# Designing an antibody against an actinomycete polyketide cyclase/dehydrase/lipid transport protein

The target is a polyketide cyclase/dehydrase/lipid transport protein from Actinomycetes, or possibly one domain of it.

Target sequence (residues written without a prefix): MRSVVVCGPRGDEDVWDRYVRPARWPEWSPQIRSVDYPAETLAASTSGIVHGPAGLRVEFEVLDVVEQAAVRSWSWSVSAAGLRMHLRHTVEAAGTGTKTGLTVSGFAPAVLGYLPIARLALHRLVS

Starting antibody Fv (heavy chain H:, light chain L:, each numbered sequentially): VH: QVQLTESGPGLVAPSQSLSITCTVSGFSLTDYGVHWVRQPPGKGLEWLVVINYNGKAKYNSALKSRLSISKDNSKSQVFLKMNSLQTDDTAMYYCARLSFDGYWGQGTTLTVSS VL: DIELTQSPATLSVTPGDSVSLSCRASQSVVFMLHWYQQKSHESPRLLIKYIDELLSGIPSRFSGSGSGTDFTLSINSVETEDFGMYFCQQRAQLPWTFGGGTKLEIK

Structure prediction before any mutation:
Amino acid sequence: MRSVVVCGPRGDEDVWDRYVRPARWPEWSPQIRSVDYPAETLAASTSGIVHGPAGLRVEFEVLDVVEQAAVRSWSWSVSAAGLRMHLRHTVEAAGTGTKTGLTVSGFAPAVLGYLPIARLALHRLVS
Amino acid sequence: QVQLTESGPGLVAPSQSLSITCTVSGFSLTDYGVHWVRQPPGKGLEWLVVINYNGKAKYNSALKSRLSISKDNSKSQVFLKMNSLQTDDTAMYYCARLSFDGYWGQGTTLTVSS
Amino acid sequence: DIELTQSPATLSVTPGDSVSLSCRASQSVVFMLHWYQQKSHESPRLLIKYIDELLSGIPSRFSGSGSGTDFTLSINSVETEDFGMYFCQQRAQLPWTFGGGTKLEIK
């Protein structure tokens, strides 16, 4: 299990909105071209498909969304090339900006390979 | 290869409690959630509950007051408990792994009768 | 809860016929619609996920189509092994719900 924390100037309400609206994921995550998802905002026990460059297709399952707390969070599981990862995101205010956390677990080589990509995406998320 | 196997009491009197066990192999309960689904005789399927890889559960709200789910990761077992059984709880009970797929156990029949 | 209504309740066909089974949702499930086969005394078997994606090992005579609220499972040239119950399922929101089923039987 590995963790990343990134801070930035973007307000926490907009960061949360960017997280919980899958249609907004391409705005901050450059490896995401589009997302097929059945709703405007994330809800527990729903599924979707991320489409990336070169026809990359990643299935995901939303496990939990906790919005009514001082630290908001959501978690999901993804399947990439038959390898599973479990991700938990947190959002909290940091002055006028945001502190966001990510915890990733699953198949260790996949987790380690993902962390640099995740760090870049989180930096963009909060900028 | 993925397998799920249910075991339960078969026949239970009304007002008593059901306990059924799902034993899994070919995958880890720390990687996948397990669902319970029931099917009354000659009828359709009803989703009951899931216990996720991290031990958190989501319940069908219609049955939430009577259901509880737990697991033992080291024994590869998932446990379903249902209280206050009535005759309309008579059904085949399945455990299943449904994250992006559909692996089902063979099911175990519960009959609720005097 | 999202209600799924399947029609017809029963289809009686001869092997070699082609059939279409309907599933209608009470509200949009977008693309979160899956199809199961259940033969007598067996567990459900997932055939198709996300409307039209066949699972590995499912014969190509099965296909799915539709969007939003109206979905169809098609079987081209029914074989004797295809007789049984067919259920649609939505995974767009909890509780996950299933249709009442269509029985495909030999006639």

All structures here are computer models, and all effects on binding are predicted from them rather than measured.

## 1. H:Y32F and H:Y53N

The starting design is our first reference. H:Tyr32, in CDR-H1, rests against the target's Arg84, while H:Tyr53, in CDR-H2, lies on Leu63 and His86.

Replacing both is predicted to be harmless, with no clear gain, so the reference stays. H:Phe32 keeps the Arg84 contact without a hydroxyl. H:Asn53 only grazes Leu63, but new hydrogen bonds from H:Asn52 to the Leu63 backbone and H:Asn54 to Asp64 may compensate.

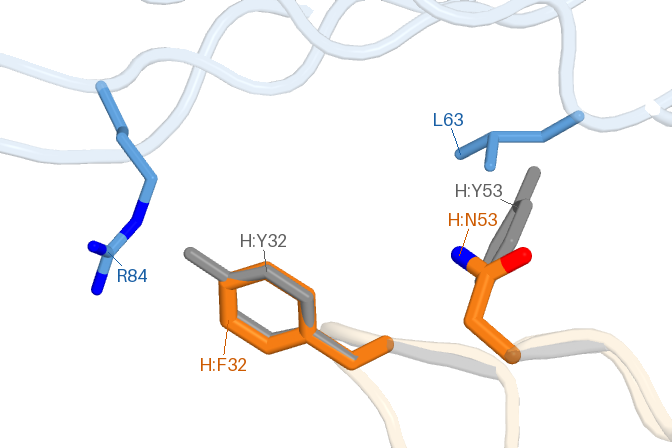
H:Y53N and H:Y32F near Leu63 and Arg84, with the old binder laid onto the new pose, old side chains gray, new ones orange and target residues blue. In every panel, a dashed line is a polar contact in that particular model; the text follows the consensus of the predictions, so the two can differ.

## 2. H:Y32F and H:K56V

H:Y32F returns beside Arg84, now paired with a replacement of H:Lys56, which forms a salt bridge from CDR-H2 to Asp64.

This mutant is a better predicted binder and becomes the reference. H:Val56 hardly reaches Asp64, so that salt bridge appears dispensable. H:Phe32 stays on Arg84, and H:Phe100 gains contact with Ser77 and Val78. A closer seating of CDR-H3 could explain the gain, though neither replacement is tested alone.

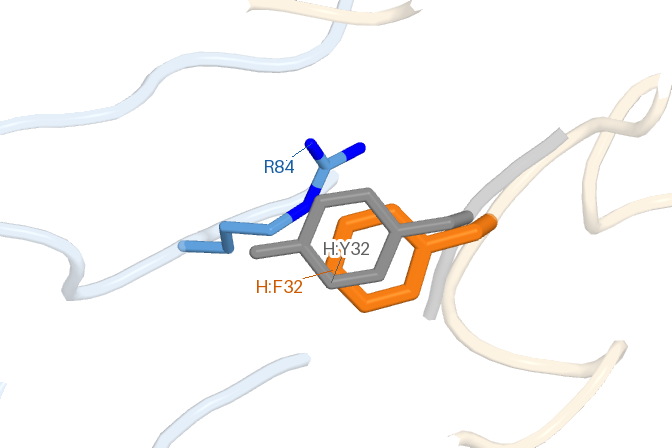
H:Y32F beside Arg84.

## 3. H:V50I and H:F100Y

H:Val50, in CDR-H2, just brushes Ser45. H:Phe100, in CDR-H3, spreads over the strand residues Glu59 to Glu61, Ser77 to Ser79, and Arg84.

The predicted effect is strongly negative, and both replacements are dropped. The model cannot place this antibody reliably, leaving no contacts to interpret. Both side chains grow, so crowding is possible at either site.

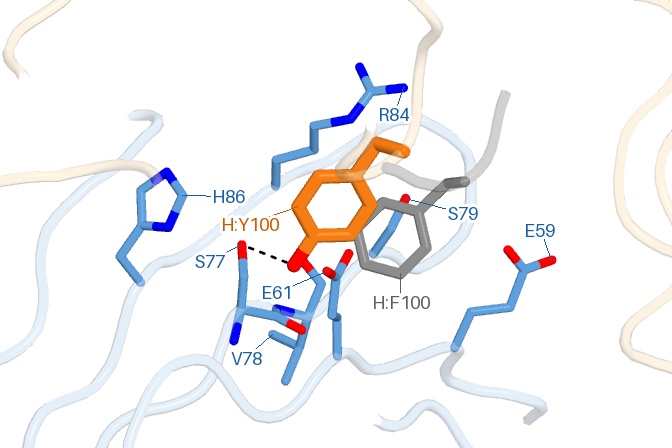
H:F100Y with Glu59, Glu61, Ser77, Val78, Ser79, Arg84 and His86.

## 4. H:Y53S and L:M32Q

H:Tyr53 covers Leu63 and His86. In CDR-L1, L:Met32 sits against Pro38 and Ser47.

The pair is predicted to be helpful and is carried forward. L:Gln32 keeps the Pro38 contact and hydrogen-bonds to the Ser47 backbone, which suits an amide of about methionine's length. H:Ser53 gives up most of the ring's contact, while H:Asn52 and H:Asn54 bond to the Leu63 backbone and Asp64. Those bonds also appeared in mutant 1 without a gain, hinting that the glutamine contributes.

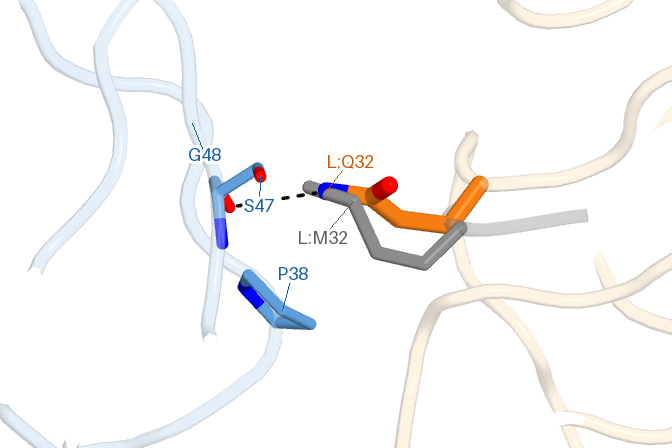
L:M32Q with Pro38, Ser47 and Gly48.

## 5. H:G33N and H:N52D

H:Gly33, in CDR-H1, has no lasting target contact. H:Asn52 touches Leu63 and hydrogen-bonds to its backbone.

Predicted binding is essentially unchanged, and mutant 4 remains the reference. H:Asn33 reaches Leu63, bonding to its backbone and to Ser45. H:Asp52, which lacks asparagine's donor group, loses its own backbone bond. Gain and loss may cancel.

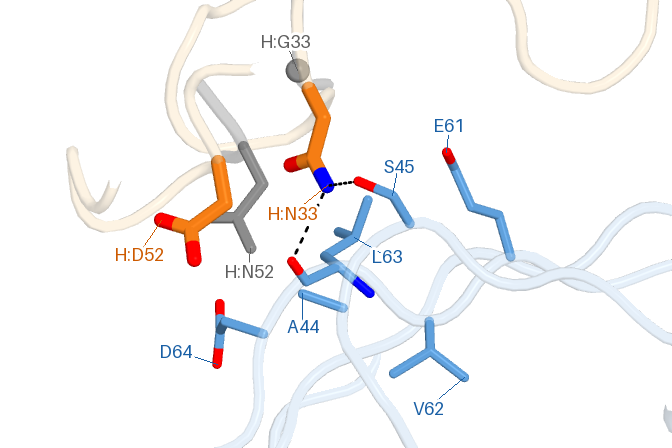
H:N52D and H:G33N near Ala44, Ser45 and Glu61 to Asp64, with the old binder laid onto the new pose.

## 6. H:F100L and L:F31L

Two aromatic rings become leucines. H:Phe100 covers Glu59 to Glu61 and Ser77 to Ser79, while L:Phe31, in CDR-L1, meets Asp36, Tyr37 and Ile49.

The result is a far poorer predicted binder, and it is set aside. No trustworthy docked arrangement emerges. Leucine is hydrophobic too, but may be a poor substitute for a broad, flat ring at one or both sites.

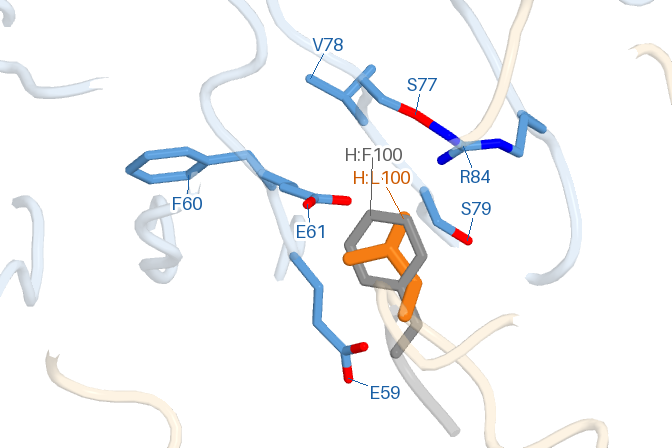
H:F100L with Glu59 to Glu61, Ser77 to Ser79, and Arg84.

## 7. H:G33N and H:A57G

Neither H:Gly33 nor H:Ala57, in CDR-H2, touches the target consistently.

The predicted effect is neutral, so neither replacement is kept. H:Asn33 again bonds to Ser45 and the Leu63 backbone, and H:Gly57 stays out of contact. Meanwhile H:Asn52 loses its bond to Leu63 and H:Asn54 its bond to Asp64. The new asparagine may be taking over from its neighbors more than adding to them.

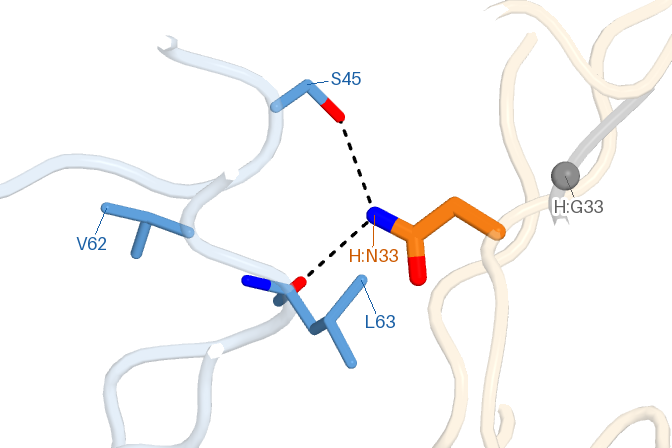
H:G33N with Ser45, Val62 and Leu63.

## 8. L:F31L and L:Y50F

L:Phe31 lies against Asp36, Tyr37 and Ile49. L:Tyr50, in CDR-L2, rests on Ile49 and Glu59 and hydrogen-bonds to the latter.

These replacements are predicted to be harmless but bring no advantage, and the reference holds. L:Leu31 retains only Asp36, and L:Phe50 keeps its packing without the hydrogen bond. Fresh contacts, including L:Ala92 with Pro38, may offset the losses. Since L:F31L is tolerated here, H:F100L becomes the likelier culprit in mutant 6.

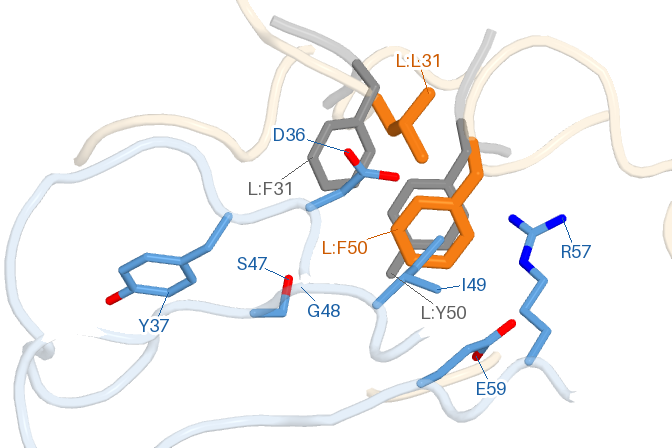
L:Y50F and L:F31L with Asp36, Tyr37, Ser47 to Ile49, Arg57 and Glu59.

## 9. H:D31E and H:F100M

H:Asp31, in CDR-H1, holds Arg84 through a salt bridge and a backbone hydrogen bond. H:Phe100 spans the strands carrying Glu59 and Ser77.

This combination is predicted to be very harmful and is discarded. H:Glu31 has the same charge but scarcely meets Arg84. H:Met100 keeps Glu59 to Glu61 and loses Ser77 to Ser79, suggesting that a narrow, flexible chain cannot cover both strands. Either loss could matter.

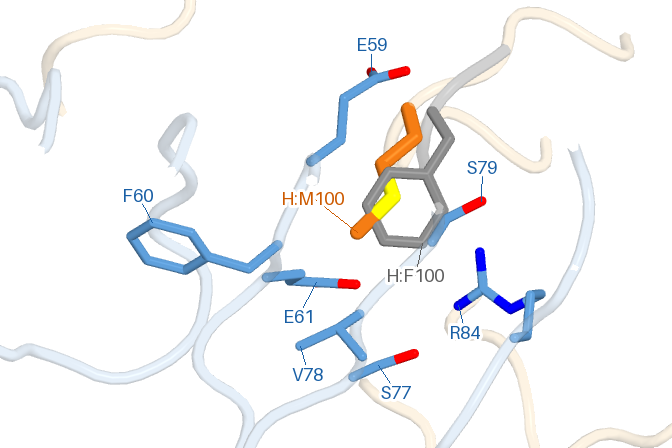
H:F100M with Glu59 to Glu61, Ser77 to Ser79, and Arg84.

## 10. H:F100Y and L:F31Y

A hydroxyl is added to both H:Phe100, on its pair of strands, and L:Phe31, beside Asp36, Tyr37 and Ile49.

Again the predicted effect is strongly negative, leaving mutant 4 as the reference. H:Tyr100 hydrogen-bonds to Ser77 but loses Phe60, Glu61 and Val78, as though accommodating the hydroxyl displaces the ring. L:Tyr31 keeps only Asp36, but so did the tolerated leucine. With mutant 3, that points toward H:F100Y.

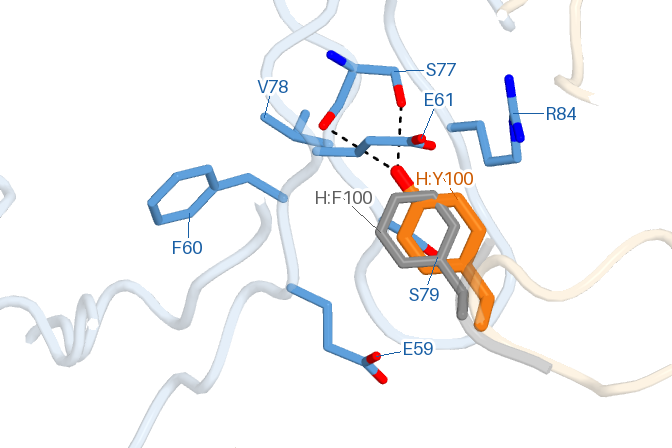
H:F100Y with Glu59 to Glu61, Ser77 to Ser79, and Arg84.

## 11. H:G33N and L:W96F

H:Gly33 offers the target no side chain, and L:Trp96, in CDR-L3, only skims Ser45.

Together the replacements give a better predicted binder, our new reference. H:Asn33 makes its familiar bonds to Ser45 and the Leu63 backbone, and L:Phe96 settles against Ser45. H:G33N brought no net gain in mutants 5 and 7, so the smaller ring may fit better here, either independently or in concert with the asparagine.

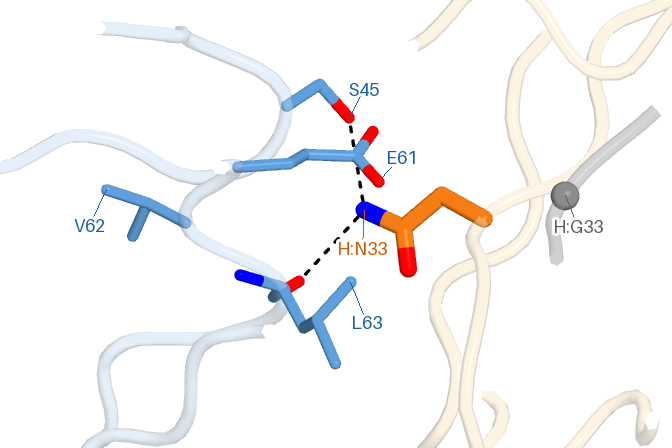
H:G33N with Ser45 and Glu61 to Leu63.

## 12. H:N33I and H:S53H

H:Asn33 hydrogen-bonds to Ser45 and the Leu63 backbone. H:Ser53 touches Leu63 and bonds to Asp64.

The mutant is a much poorer predicted binder and goes no further. H:Ile33 contacts Ser45, Glu61 and Leu63, and H:His53 contacts Leu63 and Asp64, but neither makes hydrogen bonds there. L:Phe96 also leaves Ser45. Bulk that leaves polar groups unpaired may be costly, even though H:Asp101 gains a salt bridge to Arg84.

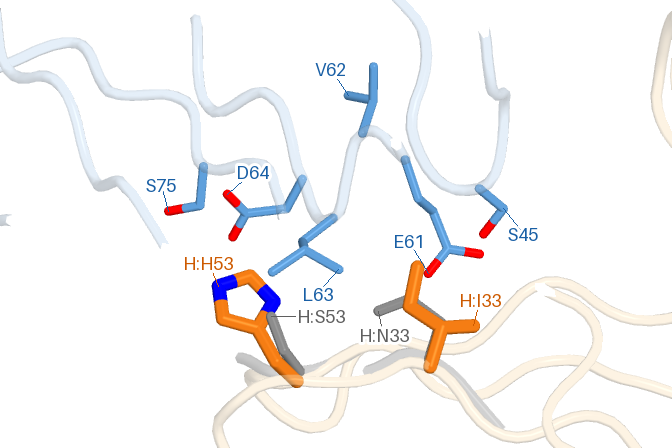
H:N33I and H:S53H with Ser45, Glu61 to Asp64, and Ser75.

## 13. H:N52D and H:D101E

H:Asn52 now has only glancing contact with Ala44, Ser45 and Leu63. H:Asp101, in CDR-H3, has no steady partner on the target.

The predicted effect is negligible, and mutant 11 stays the reference. The longer H:Glu101 forms a salt bridge with Arg84, while H:Asp52 sits loosely by Leu63 and Asp64. The bridge may be worth little, or be offset by bringing two acids together.

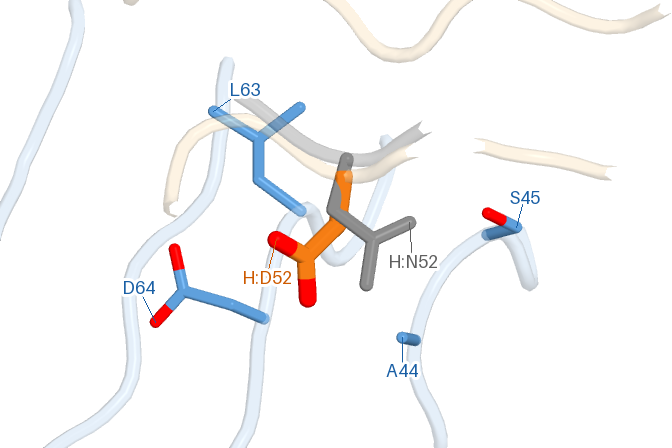
H:N52D with Ala44, Ser45, Leu63 and Asp64.

## 14. H:N52D and H:A57G

Both replacements fall in CDR-H2, where H:Asn52 lightly touches Ala44, Ser45 and Leu63, and H:Ala57 makes no regular contact.

They are predicted to be harmless, without earning a place in the reference. H:Asp52 lies against Asp64, H:Gly57 remains uninvolved, and H:Asn54 regains its hydrogen bond to Asp64. This part of the loop seems forgiving, even of a like charge.

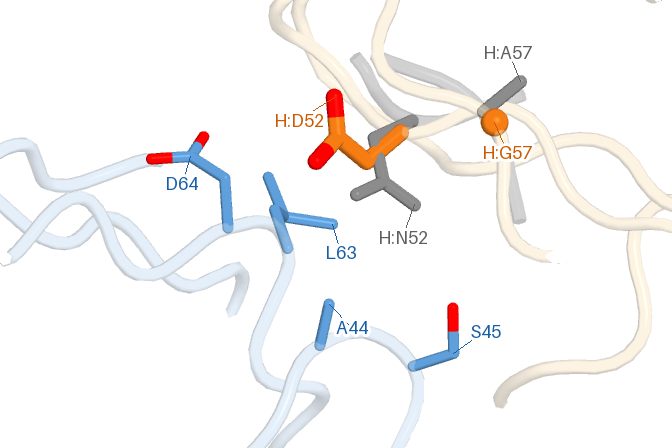
H:N52D and H:A57G with Ala44, Ser45, Leu63 and Asp64.

## 15. H:S99A and L:D52S

H:Ser99, in CDR-H3, sits against Glu61 and hydrogen-bonds to it. L:Asp52, in CDR-L2, does not engage the target.

Predicted binding hardly moves, and the reference is unchanged. H:Ala99 preserves the contact without the bond, and L:Ser52 stays clear of the target. A snug fit may matter more at H:99 than the hydroxyl does.

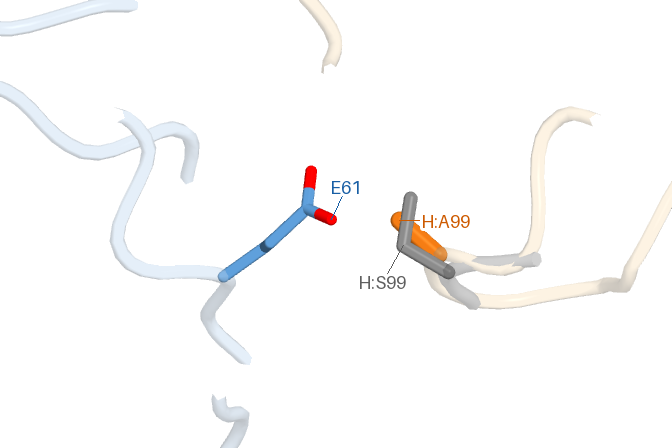
H:S99A beside Glu61.

## 16. H:D31S and H:S99T

H:Asp31 now touches His86 and bonds through its backbone to Ser77. H:Ser99 is hydrogen-bonded to Glu61.

The pair is predicted to be harmful and is not adopted. H:Ser31 keeps the backbone bond but loses His86. H:Thr99 still bonds to Glu61, yet H:Asn33 abandons Ser45 and Leu63 for Glu61 and the Val62 backbone. Threonine's extra methyl may disturb that network, though the change at H:31 could equally be responsible.

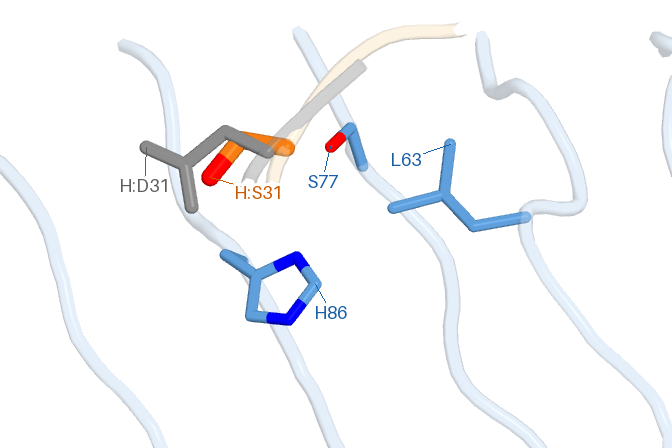
H:D31S with Leu63, Ser77 and His86.

## 17. H:N54G and L:E53L

H:Asn54 leans on Asp64. L:Glu53, in CDR-L2, forms a salt bridge with Arg57 while lying close to the similarly charged Glu59.

The predicted effect is severely negative, so the reference stands. H:Gly54 and L:Leu53 retain little contact with Asp64 and Arg57, respectively. L:Tyr50 loses its bond to Glu59, H:Asn33 its bond to Leu63, and L:Phe96 its contact with Ser45. Losing the salt bridge may outweigh any relief from repulsion, but the glycine could also loosen CDR-H2.

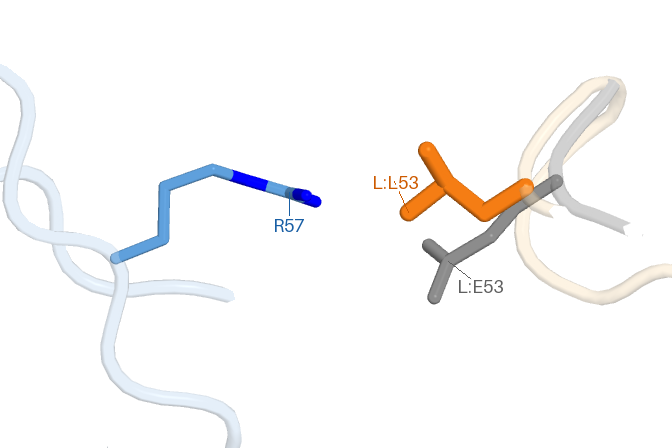
L:E53L beside Arg57.

## What the predictions favor for this target

The best design is mutant 11, a far better predicted binder than the start, with a confidently modelled interface. It carries H:Y32F, H:G33N, H:Y53S, H:K56V, L:M32Q and L:W96F.

Final sequence: VH: QVQLTESGPGLVAPSQSLSITCTVSGFSLTDFNVHWVRQPPGKGLEWLVVINSNGVAKYNSALKSRLSISKDNSKSQVFLKMNSLQTDDTAMYYCARLSFDGYWGQGTTLTVSS VL: DIELTQSPATLSVTPGDSVSLSCRASQSVVFQLHWYQQKSHESPRLLIKYIDELLSGIPSRFSGSGSGTDFTLSINSVETEDFGMYFCQQRAQLPFTFGGGTKLEIK

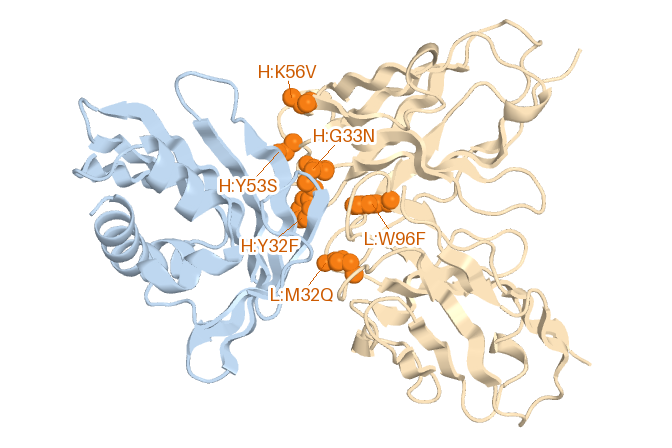
The whole final complex, with the target pale blue, the binder pale orange and side chains that differ from the start as orange spheres.

The predictions most clearly favor phenylalanine at H:100, lying across Glu59, Phe60 and Ser77 to Ser79. Every mutant with tyrosine, leucine or methionine there fares far worse, although each carries a second replacement.

Around Ser45, Leu63 and Asp64, they favor compact polar residues: asparagine at H:33 and H:54 and serine at H:53, with phenylalanine at L:96 against Ser45. H:99 suits serine or alanine beside Glu61. Aspartate at H:31 and an aromatic ring at H:32 cover His86 and Arg84.

On the light chain, the favored choices are glutamine at L:32 for the Ser47 backbone, a ring at L:50 over Ile49, and glutamate at L:53 opposite Arg57. L:Lys49 pairs with Glu59 and L:Val30 meets Pro38, though neither is varied. L:31 appears to accept phenylalanine or leucine.

Beyond replacing H:Phe100, the changes to avoid are isoleucine at H:33 with histidine at H:53, serine at H:31 with threonine at H:99, and glycine at H:54 with leucine at L:53. Extra hydrogen bonds or salt bridges do not reliably improve predicted binding, especially when existing contacts are lost along the way.